# Shaping a nanobody against CutA

The target was the bacterial divalent-cation tolerance protein CutA: MSNNTDQLVEEGVLLVLVTCPMDQSEGIASSLLESKLAVCINIIPRVKSFYRWQGKVQQDNESLMLIKCSSDNYRALEESILDMHPYELPEIITVSVSGGLSDYLNWVLHPDKNKSE

The starting binder was a nanobody (VHH) of 126 residues: AVQLQASGGGFVQPGGSLRLSCAASGFTVSDYTMGWFRQAPGKEREFVSAIFRIGDRTYYADSVKGRFTISRDNSKNTVYLQMNSLRAEDTATYYCARGNDNGRSPVTNPENVDVWGQGTQVTVSS

Modelled complex:
């Protein structure tokens, strides 16, 4: 039967971008998956970060986490990240996923749906 | 002069509680991220807890989460660490710390501390 279209509309998949210290990224990722707040997480190590802080340019090496979750989970996801994140002002930003492989996006939204009968 | 004075250590049985105090002088505690580190003999100094400048946000090492609570009393310019359900592995010298002013640096790294307090000893033993 026809699914919803190739595009997810109301429930939406979010790509959540989080930077963190390299030695903490795997622990954060594991906890988010265990609590079922996120479905799939990629970690890009050794991201060079440049930013201005109190008038000076700072430079760090970090990990970048690419977190896929439903928009319904985002608020709880953010709270969980804040509990585990060692920065006062962590980078946590979102991008709405406008489309993609529909079976993959459906899996992100309903990761337990494929349990048979 | 900028100083941090930690107090409240002592001897306690396993399962007991202690409250550490860190009185600050020469600066206002609400203007800084404040925290606690600890060091057992023969080990490196390790992060315990932090309280950030912004609002109520606190952060804890996994080994103490759920048992320790950091708080701040701005009227007394003092930071506290309430330690409950103490265990033998909590035995250490505890240091109050003032973080550097970079909110994008990890509080868990002692290199990001710009002022250390004197230590106070906590001993958890039968």
């Amino acid at each position: 039967m026809s699914n919803n279209t190739d595009q997810l509309v109301e429930e939406g998949v979010l790509l959540v971008l989080v930077t963190c210290p390299m030695d903490q990224s795997e622990g954060i990722a594991s906890s988010l998956l265990e609590s079922k707040l996120a479905v799939c997480i990629n970690i890009i190590p050794r991201v060079k970060s440049f930013y201005r802080w109190q008038g000076k340019v700072q430079q760090d090496n970090e990990s970048l986490m690419l977190i896929k979750c439903s928009s319904d989970n985002y608020r709880a996801l953010e709270e969980s990240i804040l509990d585990m994140h060692p920065y006062e002002l962590p980078e946590i930003i979102t991008v709405s996923v406008s489309g993609g492989l529909s079976d993959y996006l459906n899996w992100v939204l309903h990761p337990d749906k494929n349990k048979s009968e | 002069a900028v100083q941090l004075q930690a107090s409240g250590g002592g001897f306690v049985q396993p399962g007991g509680s202690l409250r550490l105090s860190c009185a600050a002088s020469g600066f206002t505690v609400s203007d800084y991220t404040m925290g606690w580190f600890r060091q057992a003999p023969g080990k490196e100094r390790e992060f315990v807890s932090a309280i950030f400048r912004i609002g109520d946000r606190t952060y804890y090492a996994d080994s103490v989460k759920g048992r320790f609570t950091i708080s701040r009393d701005n009227s007394k310019n003092t930071v506290y660490l309430q330690m409950n359900s103490l265990r033998a592995e909590d035995t250490a010298t505890y240091y109050c710390a003032r973080g550097n002013d970079n909110g994008r640096s990890p509080v868990t790294n002692p290199e990001n501390v710009d002022v250390w307090g004197q230590g106070t000893q906590v001993t958890v033993s039968s």

The site centred on a CutA loop running from His85 to Glu91, flanked by a helix ending at Met84 and by strands carrying Tyr51, Trp53 and Glu62. The nanobody's CDR2 met the helix and loop, while CDR3 spanned the loop and strands. Numbering is sequential along each chain and follows no antibody scheme.

All structures and effects on binding were computed with a model, and none was measured. Each mutant was made from the incumbent, the best design up to that point, and compared with it. Mutations always refer to the binder.

## The periphery and the contacts around CutA Pro86

G55R+G99F ranked better than the starting design and became the incumbent. Neither position 55 in CDR2 nor position 99 in CDR3 touched CutA steadily, before or after, so contacts did not explain the gain. Replacing flexible glycines may have helped to settle the binder's loops.

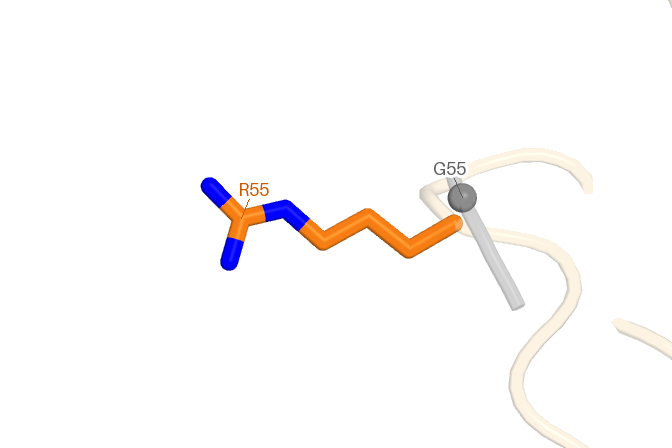
Close-up of G55R, old side chain in gray and new in orange; target residues, blue in close-ups, are too distant to appear here. The close-ups each come from a single predicted structure, whose polar contacts are dashed; the discussion ignores those that don't recur across predictions.

P106I+V107W ranked far worse, and the nanobody could no longer be placed reliably. In CDR3, Pro106 had rested against CutA's Pro21, Pro86 and Tyr87, while Val107 had packed against the same Pro86 and shared a backbone hydrogen bond with it. The bulkier pair probably did not fit so close to the target.

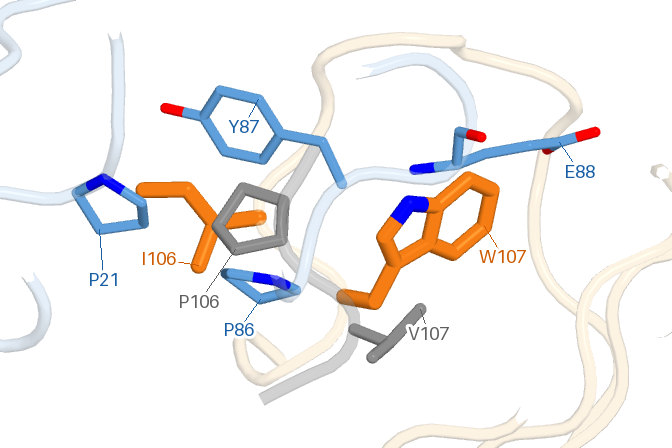
P106I+V107W beside CutA Pro21, Pro86, Tyr87 and Glu88.

## The aromatic strand and the helix end

N102D+V107T was predicted to weaken binding. The binder's Asn102 had hydrogen-bonded to CutA Tyr51 and lain against Trp53, whereas aspartate only grazed them. Threonine at 107 kept the backbone bond to CutA Pro86 but lost valine's packing, as might be expected when a hydroxyl replaces a methyl. Either loss could have mattered.

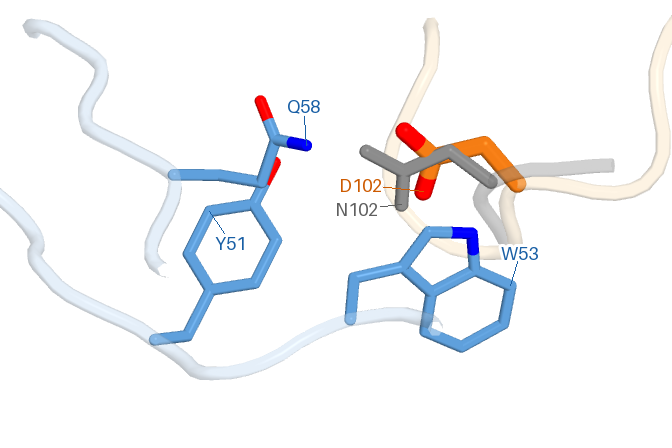
N102D with CutA Tyr51, Trp53 and Gln58.

With Y59R+D101W, predicted binding weakened sharply, and no dependable complex emerged. In the incumbent, CDR2's Tyr59 hydrogen-bonded to CutA Gln24 and covered Met84, His85 and Pro86. CDR3's Asp101 bonded through its backbone to CutA Trp53 and touched Gln54. Arginine may have been a poor substitute for the flat ring, or tryptophan may have crowded the strand.

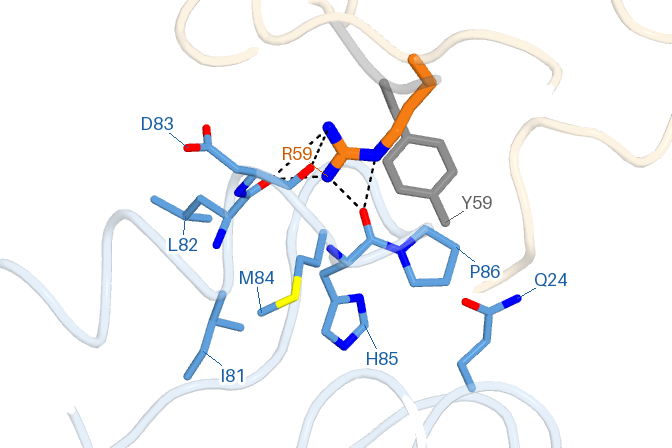
Y59R near CutA Gln24 and the stretch from Ile81 to Pro86.

G103L+R104I left the ranking about unchanged and was not kept. The binder's Gly103 had made backbone bonds with CutA Glu88 and Leu89, and its Arg104 had lain on CutA Tyr51 while forming salt bridges to Glu62 and Glu91. Leucine instead packed against the target's Tyr51, Trp53 and Leu89, and isoleucine against its Tyr51, Asp60, Glu62 and Tyr87. The binder's Asn102 lost its hold, while CDR2 gained contacts. New packing apparently offset the lost polar bonds.

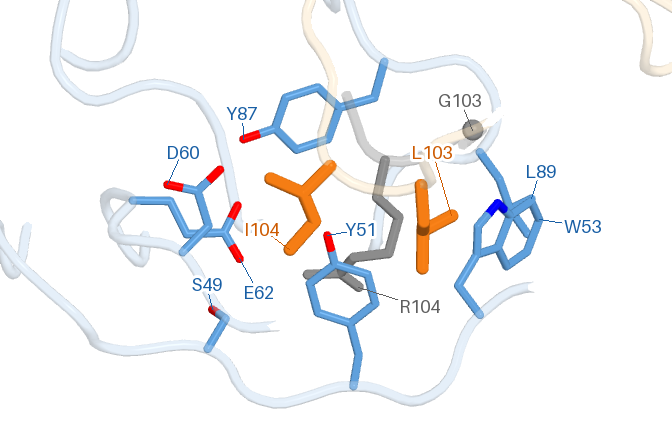
G103L+R104I among CutA Tyr51, Trp53, Asp60, Glu62, Tyr87 and Leu89.

I54N+Y59W ranked far below the incumbent, leaving the binding geometry uncertain. CDR2's Ile54 had packed against CutA Glu88 and bonded to it through the backbone. Asparagine offered less nonpolar surface there, and tryptophan at 59 was larger than tyrosine and lacked its hydroxyl for CutA Gln24. Either change might have unseated the loop.

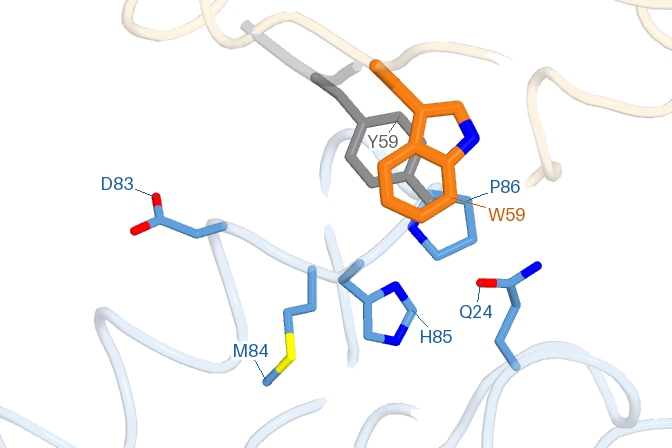
Y59W beside CutA Gln24, Asp83, Met84, His85 and Pro86.

N102Q+S105L made no clear difference to predicted binding, so the incumbent stayed. The longer glutamine gave up the bond to CutA Tyr51 and only brushed Trp53 and Gln58. Binder position 105 skimmed CutA Pro86 and Tyr87 as either residue. The binder's Gly103 also lost its bond to CutA Glu88, so neither hydrogen bond seemed indispensable.

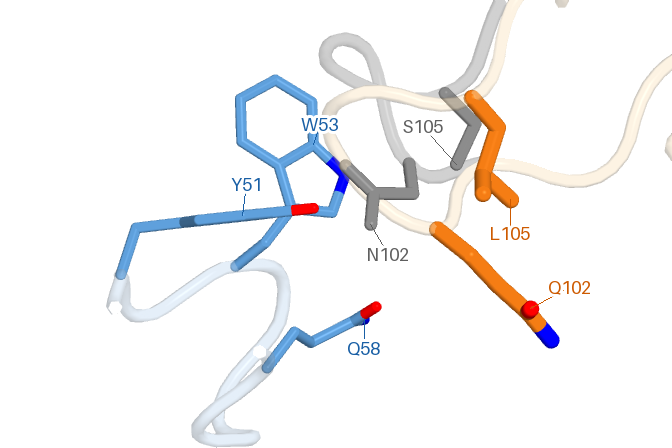
N102Q+S105L with CutA Tyr51, Trp53 and Gln58.

## The surface from CutA Pro21 to Pro86

P106N+N109K was predicted to strengthen binding, and both mutations were carried forward. The binder's Asn106 still packed against CutA Pro21 and Pro86, though no longer against Tyr87. Position 109, previously without a steady partner, now formed a salt bridge to CutA Asp23. The gain could have come from that charge pair, from releasing proline's backbone constraint, or from both.

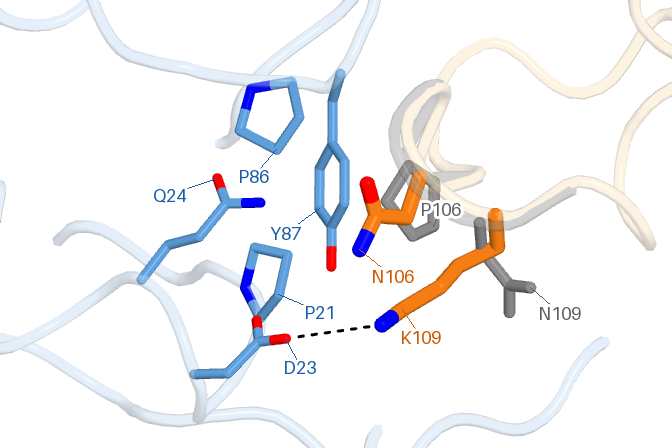
P106N+N109K near CutA Pro21, Asp23, Gln24, Pro86 and Tyr87.

F52Y+Y59D ranked far worse than the new incumbent and gave no trustworthy arrangement of the chains. CDR2's Phe52 had lain across CutA Pro86, Tyr87 and Glu88, where an added hydroxyl may have lacked room. Aspartate at 59 removed the ring covering the helix end and was probably too short to reach CutA Gln24.

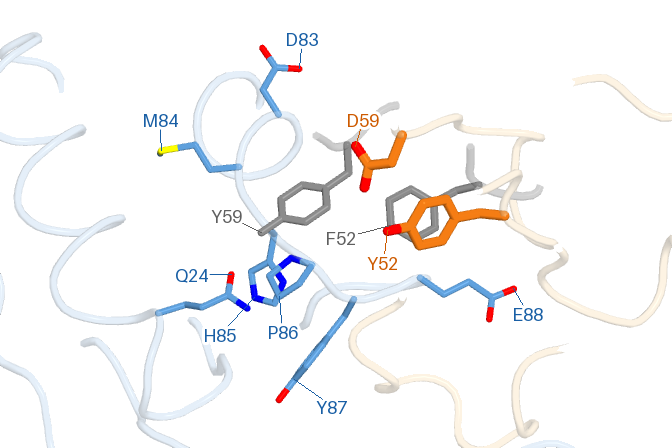
F52Y+Y59D with CutA Gln24 and the stretch from Asp83 to Glu88.

R55G+N106G ranked worse. The binder's Arg55 had only grazed CutA Leu82, and glycine made no lasting contact. At 106, glycine gave up the packing against CutA Pro21 and Pro86, plausibly leaving a gap, although extra flexibility in either loop could also have hurt. The binder's Arg57 gained a bond to the backbone of CutA Glu88, evidently without compensating.

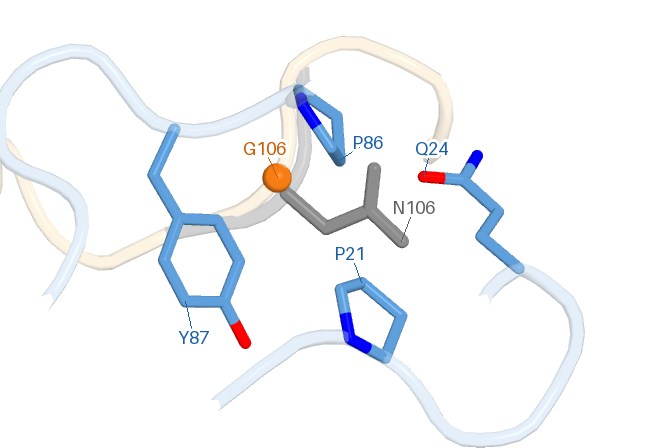
N106G beside CutA Pro21, Gln24, Pro86 and Tyr87.

## The acidic residues and their neighbours

For R53K+R104Y, the prediction was much weaker binding. Lysine at 53 still lay against CutA Glu88 but lost arginine's salt bridge to it. Tyrosine at 104 likewise stayed on CutA Tyr51 but, being neutral, could not form salt bridges to Glu62 and Glu91. Since the packing survived, lost charge pairing was the likely cause, at one position or both.

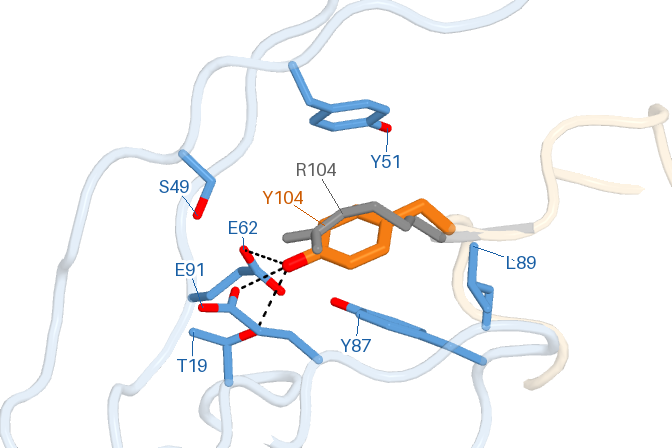
R104Y among CutA Tyr51, Glu62, Tyr87, Leu89 and Glu91.

D101P+T108F ranked below the incumbent. Proline kept the backbone bond to CutA Trp53 and added packing on Gln54, while phenylalanine turned threonine's faint touch on CutA Gln24 and Pro86 into firm contact. The binder's Lys109 lost its salt bridge, but its Ile54 and Arg104 gained contacts. These changes did not readily explain the decline; strain in CDR3 was one possibility.

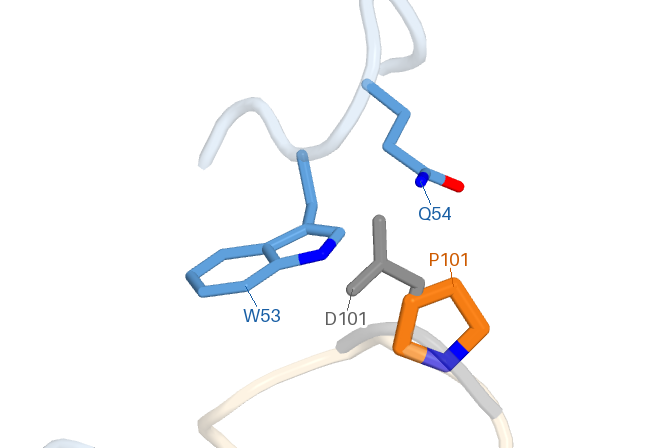
D101P next to CutA Trp53 and Gln54.

G103D+K109R ranked level with the incumbent and was set aside. Aspartate kept the backbone bonds to CutA Glu88 and Leu89 and packed against Trp53 and Glu88, but brought a negative charge near that glutamate, perhaps cancelling the benefit. Arginine at 109 lost the bridge to CutA Asp23 and scarcely reached Asp60.

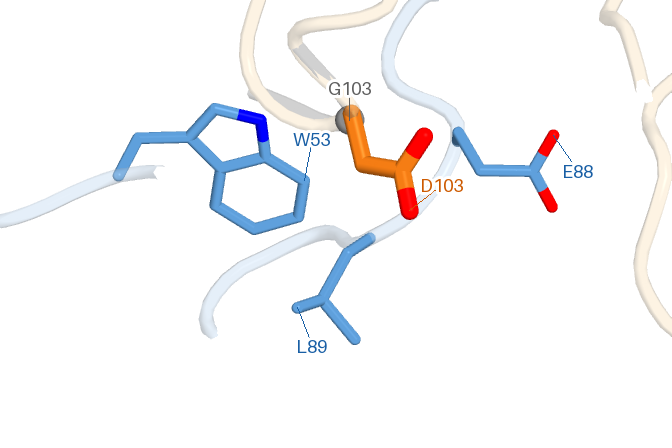
G103D with CutA Trp53, Glu88 and Leu89.

D101F+R104L was predicted to weaken binding greatly. Phenylalanine lost the backbone bond to CutA Trp53, and leucine lost both the packing on CutA Tyr51 and the bridges to Glu62 and Glu91. The binder's Asn102, Asn106 and Lys109 also shed contacts. Unlike G103L+R104I, this hydrophobic pair made only glancing contact, so apparently little repaid the missing polar bonds.

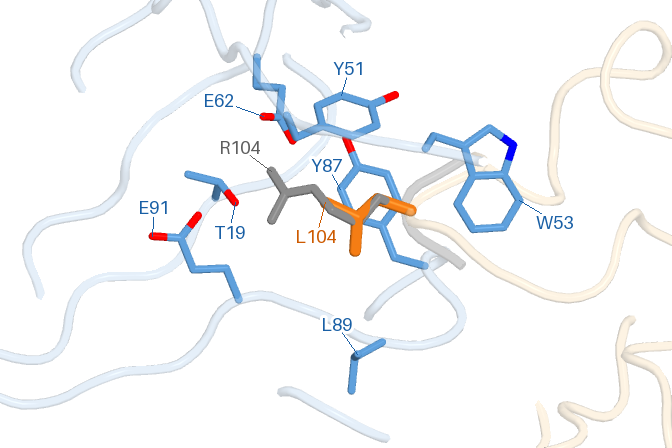
R104L among CutA Tyr51, Trp53, Glu62, Tyr87, Leu89 and Glu91.

R55G+K109L ranked about the same and was not adopted. Glycine gave up a faint touch on CutA Leu82, and leucine lost the bridge to CutA Asp23, while CDR2 traded some packing on CutA Glu88 for hydrogen bonds. Neither Arg55 nor Lys109 therefore appeared essential to the binder, at least when replaced together.

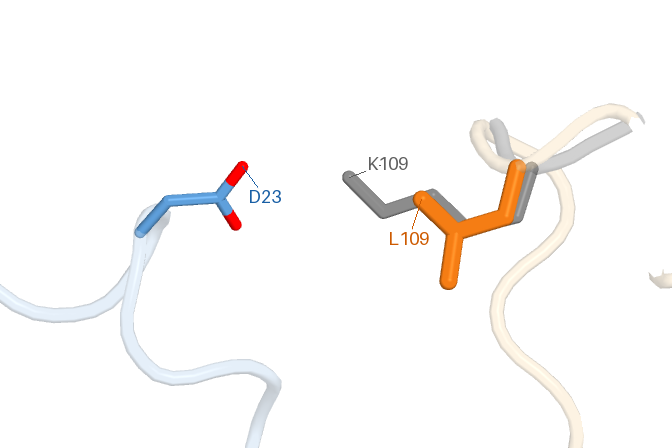
K109L near CutA Asp23.

T33S+G103K ranked better and replaced the incumbent. Position 33 in CDR1 only brushed CutA Glu88, before and after. Lysine at 103 preserved the backbone bonds with CutA Glu88 and Leu89 and added packing on Leu89. The binder's Ile54 and Arg57 gained contacts with the same loop, although its Asp101 lost the backbone bond to CutA Trp53. A positive charge may have suited these acidic surroundings, but no new salt bridge appeared, and the two mutations were never separated.

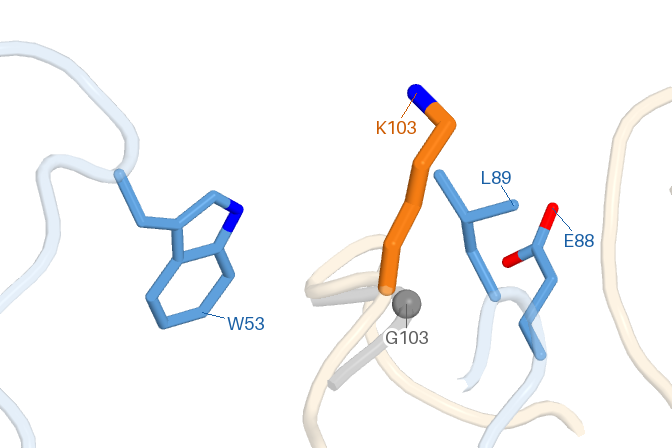
G103K with CutA Trp53, Glu88 and Leu89.

## The whole interface

The best design overall carried T33S+G55R+G99F+G103K+P106N+N109K. It ranked far better than the start, and its interface was predicted with confidence.

Its sequence was: AVQLQASGGGFVQPGGSLRLSCAASGFTVSDYSMGWFRQAPGKEREFVSAIFRIRDRTYYADSVKGRFTISRDNSKNTVYLQMNSLRAEDTATYYCARFNDNKRSNVTKPENVDVWGQGTQVTVSS

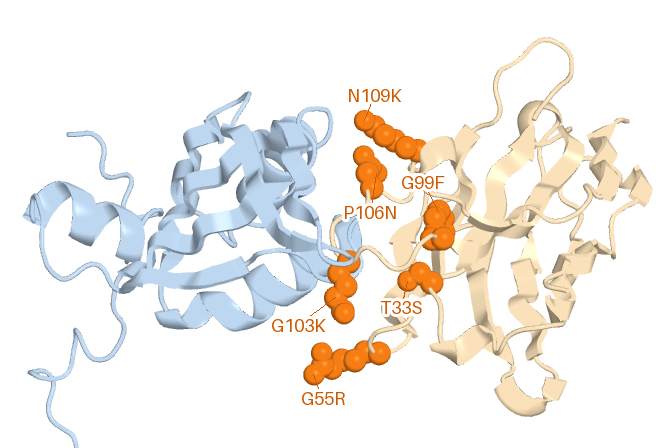
The final complex, with CutA in pale blue, the nanobody in pale orange and side chains that differ from the start as orange spheres.

The predictions favored a binder that held CutA's Pro86 to Leu89 segment with both CDR2 and CDR3. In CDR2, that meant nonpolar packing from Phe52 and Ile54, Arg53 paired with CutA Glu88, Arg57 bonded to the target backbone, and Tyr59 across the helix end. Every mutant replacing Tyr59 ranked far worse, though each carried a second mutation.

In CDR3, they favored backbone bonds from positions 103 and 107, with lysine and valine supplying packing, a modest side chain such as asparagine at 106, and Arg104 facing CutA Glu62 and Glu91. Losing that arginine was tolerated only alongside extensive new packing, whereas position 109 accepted varied chemistry. As far as paired mutations could show, the changes to avoid were replacing Tyr59, adding bulk at 106 and 107, stripping 106 to glycine, and giving up the salt bridges to CutA's glutamates with nothing in their place.